# Designing a minibinder for a DUF86 domain-containing protein

Our target is a DUF86 domain-containing protein from a Gammaproteobacteria bacterium.

Target sequence: MQGALKWLERSHTQCQLINLKSKLSDDDFDKLENLTSRFARVTDLLINKMYRAIDLVEFKQPGSLIDTINNAEKKQLIDSVEQARTLKDIRNEIAHEYILEDQLAMFNEVLEQTSQLITLSKKAISYSEQYTG

Starting binder, our first baseline: NSNDEGGTPARRKRNRYHDKMARKVSKLAIKLLKAIVAEPVEENFSEEARETDAEYERKLKAIEKIHNKAWAKLRKLMKEVKKAEGQ

Co-folded model of the target and the binder:
Amino acid sequence: MQGALKWLERSHTQCQLINLKSKLSDDDFDKLENLTSRFARVTDLLINKMYRAIDLVEFKQPGSLIDTINNAEKKQLIDSVEQARTLKDIRNEIAHEYILEDQLAMFNEVLEQTSQLITLSKKAISYSEQYTG
Amino acid sequence: NSNDEGGTPARRKRNRYHDKMARKVSKLAIKLLKAIVAEPVEENFSEEARETDAEYERKLKAIEKIHNKAWAKLRKLMKEVKKAEGQ
Repeated sequence: MQGALKWLERSHTQCQLINLKSKLSDDDFDKLENLTSRFARVTDLLINKMYRAIDLVEFKQPGSLIDTINNAEKKQLIDSVEQARTLKDIRNEIAHEYILEDQLAMFNEVLEQTSQLITLSKKAISYSEQYTG
Repeated sequence: NSNDEGGTPARRKRNRYHDKMARKVSKLAIKLLKAIVAEPVEENFSEEARETDAEYERKLKAIEKIHNKAWAKLRKLMKEVKKAEGQ
């Protein structure tokens, strides 16, 4: 989680000056693809691994992904179920390449959500310190 | 937290067994959480170094294996406790 988060933060910094409304260079596309891949990794680690492991440490009943997200909201690890749903939908979009002809829209969604994903990831790591030391 | 709050000798032995199993599940769950949190930062921070998709998938499979083992133990413990309470 910490390593994947550092790579995401690096890619986010590299993409901050890219104007999606102008012609993108090959280098800009490569940076945006790196950001997108790292965003998907951190989202998967956060929602599918980290929140489930926290539930396990706290002896929560085995449940669906929706149950895991609801538990995360109750712990204030996320502000709302819709926040996690947005991140998960973007992650699924990336993994399945649903929008090959609308790649710029996907890059924009990732750019808009990266700061929030970083904040949630840091919050989950901080919360876990009570168990990990 | 081992709690020997009375009852028959058989009930106290069963409670100690369940407490021992709960501690084993907790240790495994903490091990899992540490494995998810801890990735080498400095080794992975090289400008050109990036984990390949195959390396990432291998790490996910290893984490998932530990996770499935821990949940299976917790699920078994919960079932055993519920059965004892229904007796």

Every structure and effect we discuss comes from computer prediction, and none has been measured.

Design 1. Val41Ala/Glu51Asp/Leu74Met: no predicted change in binding. In the binder's second helix, the shorter Asp51 gives up the salt bridge and hydrogen bond to target Arg41, while Met74 takes over leucine's place against target Leu56 and Phe59. Loop position 41 makes no lasting contact either way. That salt bridge looks dispensable, and we keep the baseline.

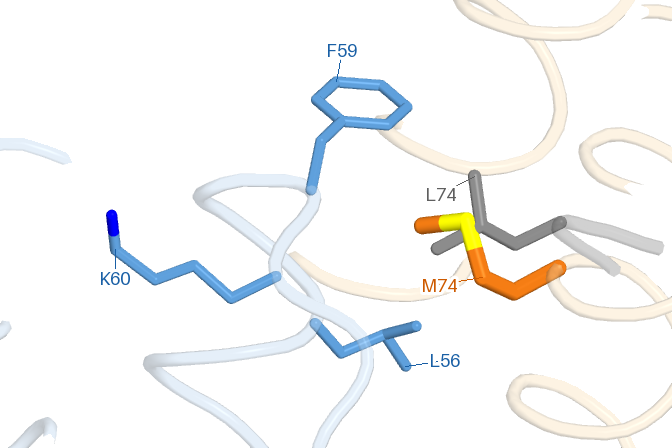
Leu74Met beside target Leu56, Phe59 and Lys60, with the old side chain gray, the new one orange and target residues blue. Each close-up shows one of several predicted models, with close polar atoms joined by dashes; the text follows the consensus of the predictions, so the two can differ.

Design 2. For Lys34Ser/Arg75Met, the forecast is little effect on affinity. Ser34, in the first helix, all but lets go of target Thr132, while Met75, in the second, settles against target Gln61 and Pro62. The loss and gain may cancel, or both may be minor. The baseline stays.

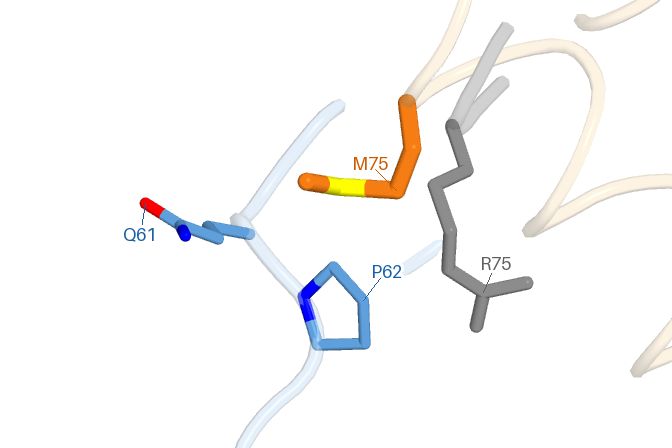
Arg75Met with target Gln61 and Pro62.

Design 3. With Val37Ile/His67Arg/Asn68Asp, the binding outlook is strongly positive. Ile37, ending the first helix, keeps valine's backbone hydrogen bond to target Gln2 and its contact with target Met50. The second helix changes more. His67 was hydrogen-bonded to target Arg52; Arg67 instead lies along target Leu56, Phe59, Gln61 and Pro62 and bonds to the backbone of Lys60. Asp68 also reaches target Pro62. The binder shifts, bringing its His18 and Met21 onto target Phe59. Arginine's long stem and hydrogen-bonding tip plausibly suit this loop, though we cannot divide the credit here. All three mutations enter the baseline.

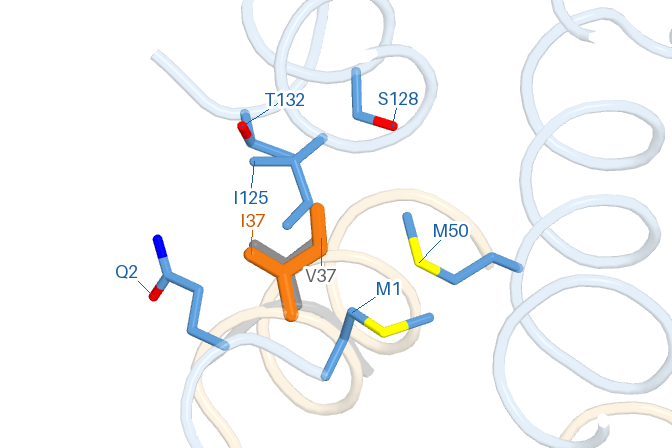
Val37Ile near target Met1, Gln2 and Met50.

Design 4. Carrying Met21Ile/Ser26Phe, the binder is expected to attach about as firmly as the baseline. Both sites are in the first helix. Ile21 remains against target Phe59. Phe26 gives up serine's hydrogen bond to the backbone of target Val57, but still touches that residue and reaches target Tyr131. The extra bulk brings no evident benefit, so we leave both mutations behind.

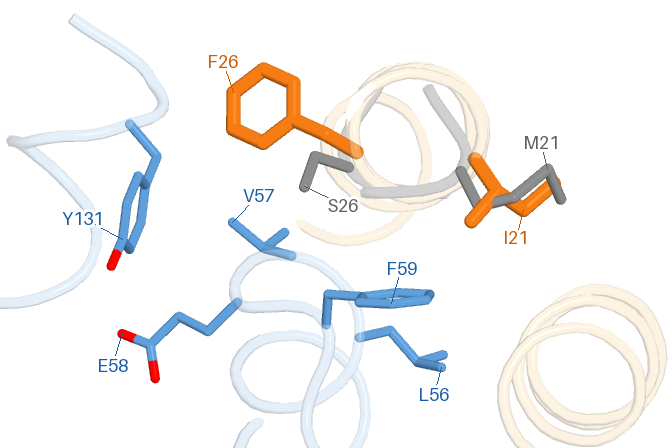
Ser26Phe and Met21Ile with target Val57, Phe59 and Tyr131.

Design 5. Glu39Lys/Tyr56Val/Ile63Val: essentially no change in predicted binding. In the binder's loop, Lys39 replaces a salt bridge to target Arg41 with a pairing of positive charges. We might expect a penalty, and the contacts don't explain its absence. The smaller Val56 and Val63 still reach target Lys49 and Leu56, respectively. The baseline stands.

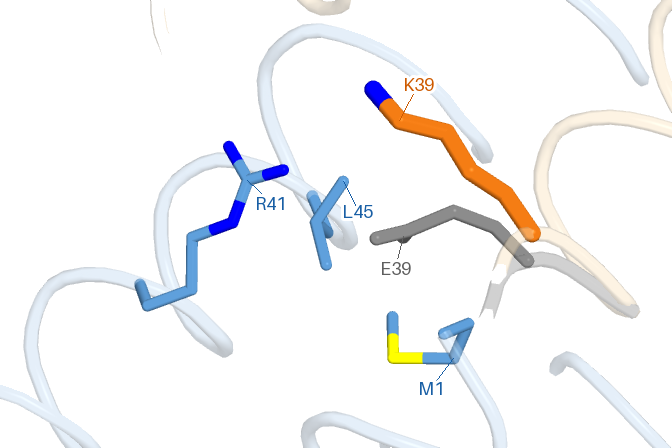
Glu39Lys near target Met1, Arg41 and Leu45.

Design 6. Ala29Phe/Trp71Glu is flagged for a large predicted loss of affinity. Binder Trp71 covered the target loop from Phe59 to Pro62 and hydrogen-bonded to the Phe59 backbone. Glu71 loses most of that, although it forms a salt bridge with target Arg52. Phe29 adds bulk where alanine sat against target Leu56 and Val57, and now touches Phe59 too. The pose shifts, and binder His18, Met21 and Ala22 leave target Phe59. Crowding, the missing indole ring or both could be responsible, and we discard the pair.

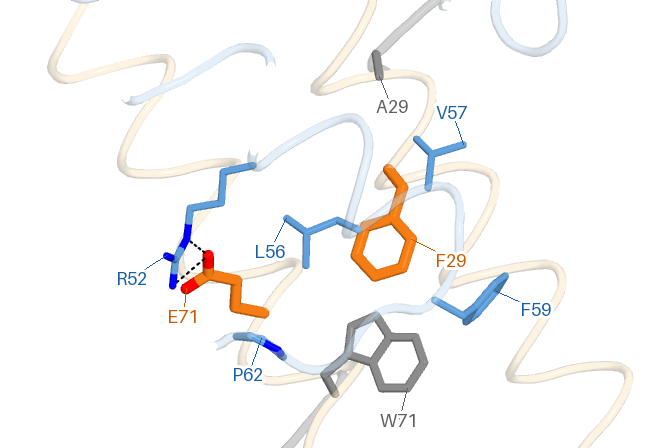
Trp71Glu and Ala29Phe near target Arg52, Leu56, Val57, Phe59 and Pro62, with the old binder overlaid on the new pose.

Design 7. The binding outlook for Ala22Ser/Ile36Leu/Asp53Thr is likely neutral. Ser22 stays against target Phe59, and Leu36 keeps both the backbone bond to target Met1 and the contact with target Lys49. Thr53 turns the salt bridge with target Arg41 into a hydrogen bond. Each replacement seems to do much the same job, and the baseline is unchanged.

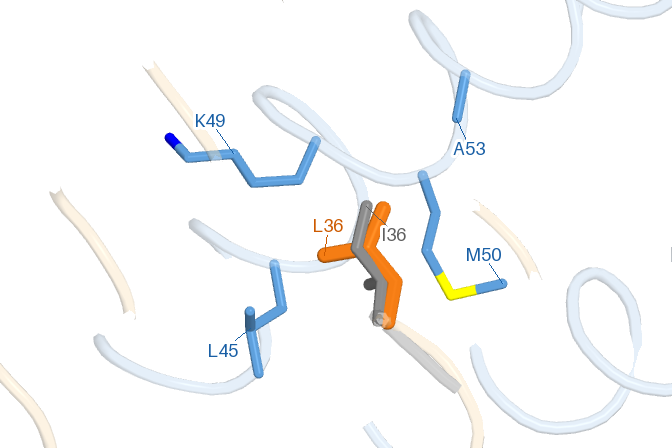
Ile36Leu with target Leu45, Lys49, Met50 and Ala53.

Design 8. With Glu42Met/Asn44Pro, we predict that the binder attaches more firmly. Both sites lie in the loop between its helices. Position 42 grazes target Trp7 before and target Arg41 after. Asn44 had no stable partner, whereas Pro44 nestles against target Ser37, Arg38 and Arg41. Binder Glu39 also picks up target Leu45, and binder Leu33 regains target Met50. Proline restricts the backbone and may hold the loop in a suitable shape, though it is not tested alone. This becomes our baseline.

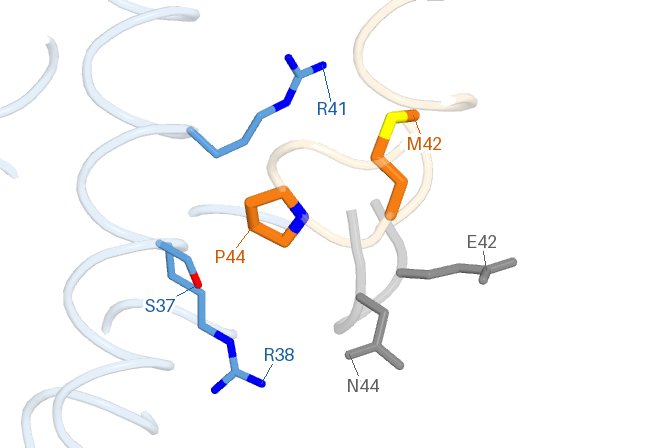
Asn44Pro and Glu42Met near target Ser37, Arg38 and Arg41, with the old binder overlaid on the new pose.

Design 9. Phe45Leu/Leu60Gly/Lys61Tyr: a much worse binder, by prediction. The loop's Phe45 rested against target Ser37, Ala40, Ile94 and Ala95, and Leu60, in the second helix, against target Lys49, Arg52 and Ala53. Neither replacement keeps a stable contact, Tyr61 adds none, and the binder shifts. We have probably removed two hydrophobic supports, and glycine may also loosen the helix. We keep the baseline.

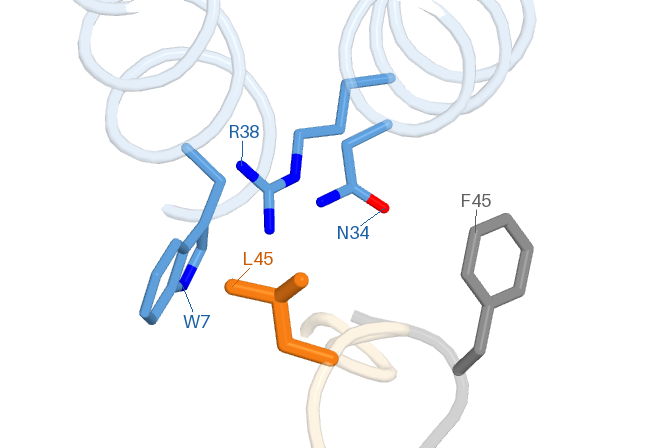
Phe45Leu near target Trp7, Asn34 and Arg38, with the old binder overlaid on the new pose.

Design 10. Val41Met/Arg67Leu is flagged for a steep drop in modelled affinity. Met41 stays by target Gly3 but trades Trp7 for Lys6. Leu67 touches only target Leu56, losing arginine's reach along the target loop and its bond to the Lys60 backbone. The pose moves, and binder His18 and Met21 come off target Phe59. This fits a major role for Arg67, though Met41 may contribute. Neither mutation is kept.

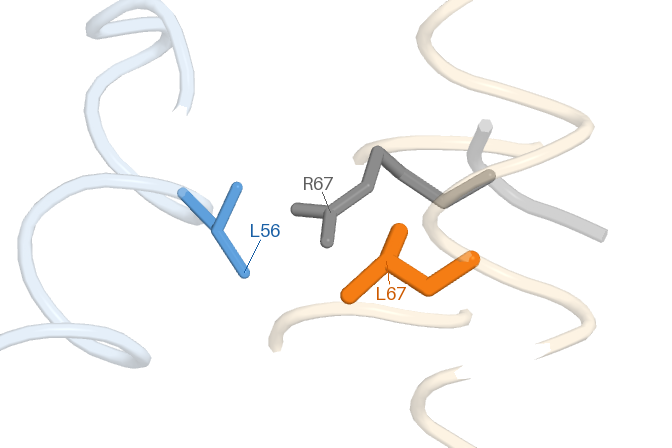
Arg67Leu beside target Leu56, with the old binder overlaid on the new pose.

Design 11. For Met21Val/Ile36Gln, the binding outlook is strongly negative. Val21 no longer reaches target Phe59. Gln36 retains its contacts with target Met1 and Lys49, but the adjoining binder loop loses some, including Phe45 against target Ala40. Since Ile21 and Leu36 were tolerated earlier, valine may be too short, or glutamine too polar. The baseline stays.

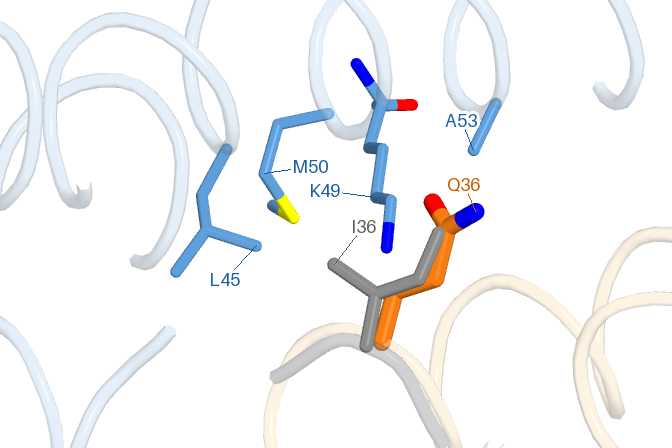
Ile36Gln with target Leu45, Lys49, Met50 and Ala53.

Design 12. Carrying Leu33Gln/Asp68Pro/Trp71Leu, the binder is predicted to attach far less firmly. It cannot be placed reliably, so we can only read the old contacts. Binder Leu33 sat among target Met50, Ala53, Ile54, Ser128 and Thr132, while Asp68 and Trp71 met the target loop at Pro62. A polar group in a largely hydrophobic site, a proline within a helix and a lost aromatic ring are all plausible causes. We drop all three.

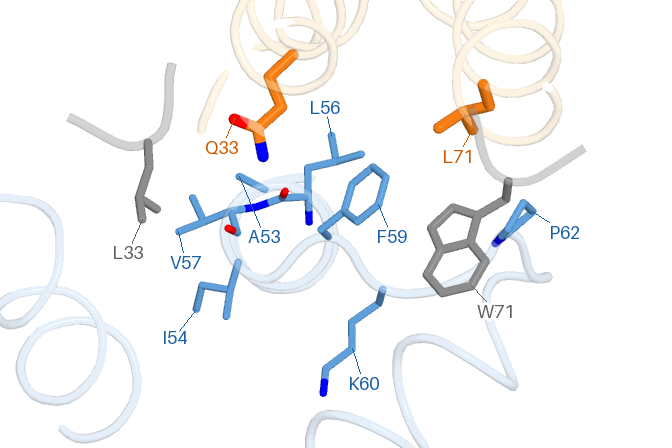
Leu33Gln and Trp71Leu near target Ala53, Ile54, Phe59 and Pro62, with the variant overlaid on the earlier pose.

Design 13. Leu60Tyr/Ile63Phe/Trp71Leu: much weaker predicted binding. These second-helix positions together covered target Lys49, Arg52, Ala53, Leu56 and the Phe59 loop. In the shifted pose, none holds a lasting contact. The new rings may be too bulky for the space between the helices, while Leu71 lacks tryptophan's breadth and hydrogen-bond donor. The baseline stands.

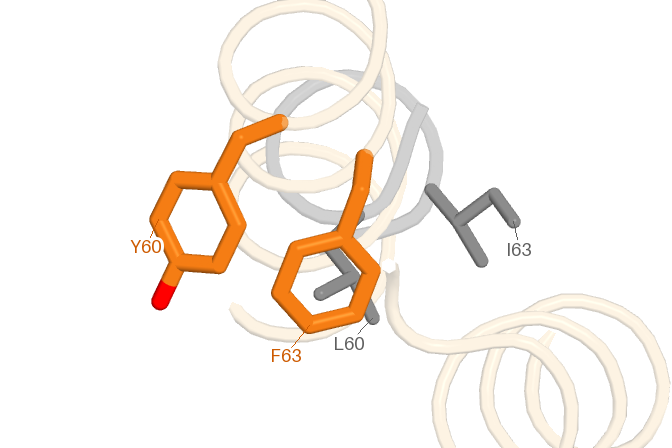
Leu60Tyr and Ile63Phe, with the old binder overlaid on the new pose and no target residue near enough to draw.

Design 14. Ala29Leu/Leu33Thr/Val41Ile is flagged for a large computed affinity loss. Of leucine's partners, Thr33 keeps only target Thr132. Leu29 adds a contact with target Ala53, but binder Ser26 and Ile30 come away from target Val57. Ile41 preserves the contacts with target Gly3 and Trp7. We may be underfilling one site while overfilling its neighbor, and we keep none of these.

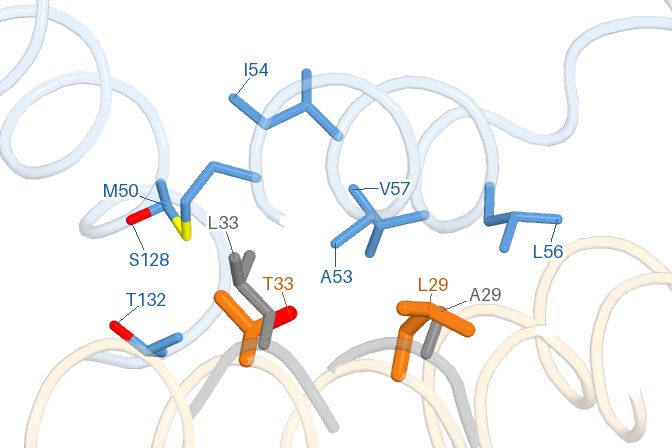
Leu33Thr and Ala29Leu with target Met50, Ala53, Ile54, Val57 and Thr132.

Design 15. The binding outlook for Ile37Met/Val41Thr/Phe45Ala is very unfavorable. Met37 keeps its backbone bonds to target Met1 and Gln2, but its side chain leaves Met50 for target Ser128 and Thr132. Thr41 holds valine's contacts. Ala45 abandons the patch around target Ile94 and only brushes target Trp7. The missing ring is a likely contributor, as in design 9, and the baseline remains.

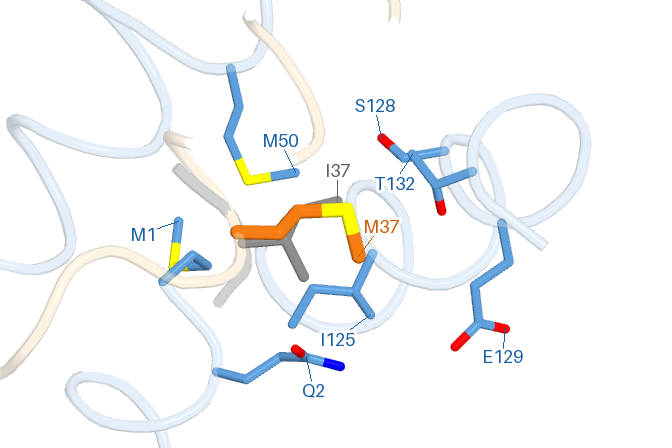
Ile37Met among target Met1, Gln2, Met50, Ser128 and Thr132.

Design 16. With Asp53Asn/Lys61Glu, the binder should attach about equally firmly, by prediction. Binder Asp53 paired with target Arg41 but also sat near the negative target Asp44. Neutral Asn53 hydrogen-bonds to both, perhaps trading lost attraction for relieved repulsion. Position 61 only skims target Arg52 with either charge. We stay with the baseline.

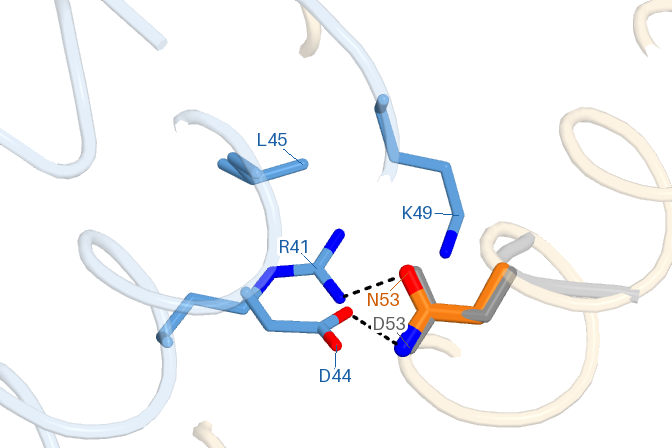
Asp53Asn with target Arg41, Asp44, Leu45 and Lys49.

Design 17. Leu33Phe/Phe45Ala: a far worse binder in the prediction. Phe33 keeps leucine's partners and adds target Tyr131, yet binder Val25 loses target Leu56 and binder Ser26 loses target Val57. Ala45 has no stable contact. The vacated site at 45 is again a suspect, although the ring at 33 may also be displacing the first helix. Both mutations are dropped.

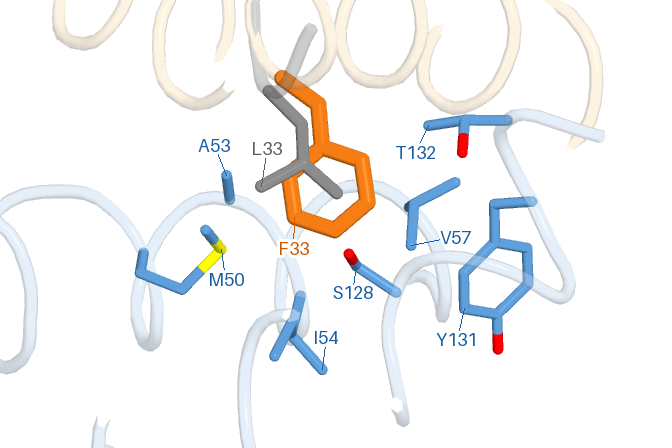
Leu33Phe among target Met50, Ala53, Ile54, Ser128, Tyr131 and Thr132.

Design 18. Leu33Thr/Glu57Lys/Asp68Leu is flagged for a severe predicted loss of affinity. No dependable placement emerges, so the new contacts are unknown. Binder Glu57 formed salt bridges with target Lys49 and Arg52, which would probably repel a lysine. We also shorten the hydrophobic side chain at 33 and replace the aspartate beside target Pro62. We cannot separate these effects, and we keep the baseline.

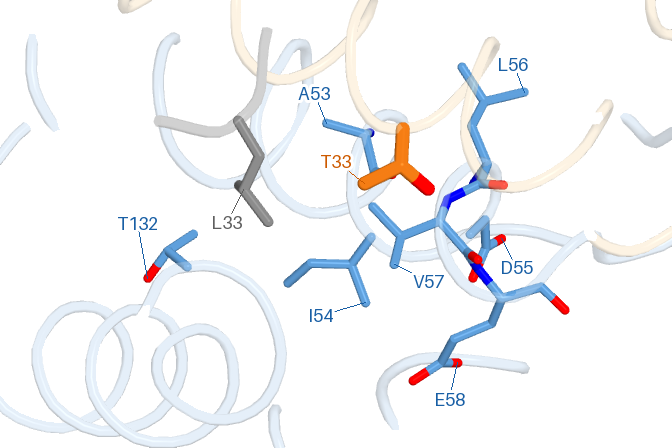
Leu33Thr near target Ala53, Ile54, Val57 and Thr132, with the variant overlaid on the earlier pose.

Design 19. For Ile37Val/Glu51Ala, the binding outlook is likely neutral. Val37 preserves the backbone bonds to target Met1 and Gln2, though both it and binder Leu33 lose target Met50. Position 51 has no stable contact before or after. Since valine is our starting residue, this suggests that the gain in design 3 came mainly from positions 67 and 68. The baseline holds.

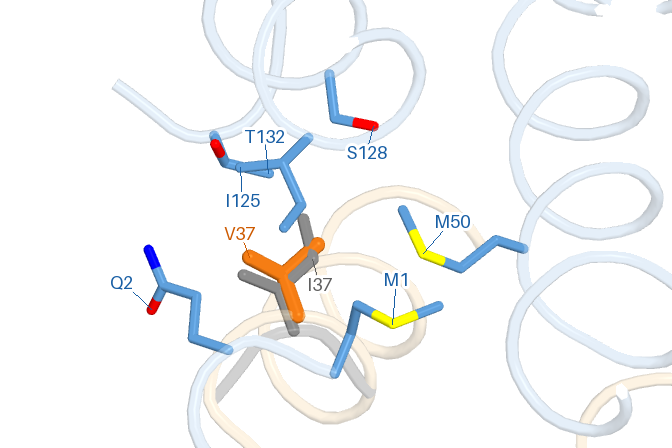
Ile37Val near target Met1, Gln2 and Met50.

Our best overall is design 8, carrying Val37Ile/Glu42Met/Asn44Pro/His67Arg/Asn68Asp. Its interface is modelled with confidence, and it is predicted to bind far better than the starting binder.

Final sequence: NSNDEGGTPARRKRNRYHDKMARKVSKLAIKLLKAIIAEPVMEPFSEEARETDAEYERKLKAIEKIRDKAWAKLRKLMKEVKKAEGQ

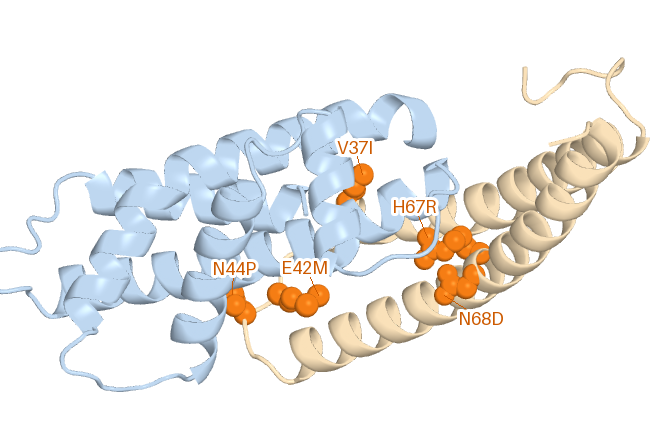
The whole final complex, with the target pale blue, the binder pale orange and side chains that differ from the start as orange spheres.

So what does this target want? Our mutations came in groups, so the roles we assign are inferences. The predictions favor enclosing target Leu56, Phe59 and the adjoining loop between the binder's helices. Binder Arg67 and Trp71 supply broad surfaces and hydrogen bonds to the target backbone, supported by Asp68 and by methionine or isoleucine at 21.

Along the target's central helix, they favor a small alanine at binder position 29, leucines at 33 and 60, and branched hydrophobic side chains at 36, 37 and 63. Binder Glu57 complements target Lys49 and Arg52. In the binder's loop, they favor Pro44, introduced together with Met42, and an aromatic Phe45 against target Ala40, Ile94 and Ala95.

Charges facing target Arg41 appear much more forgiving. The changes to avoid, by these predictions, are shrinking binder positions 45, 67 or 71, putting polar groups at 33 or 36, adding bulk at 29, 60 or 63, and reversing the charge at 57.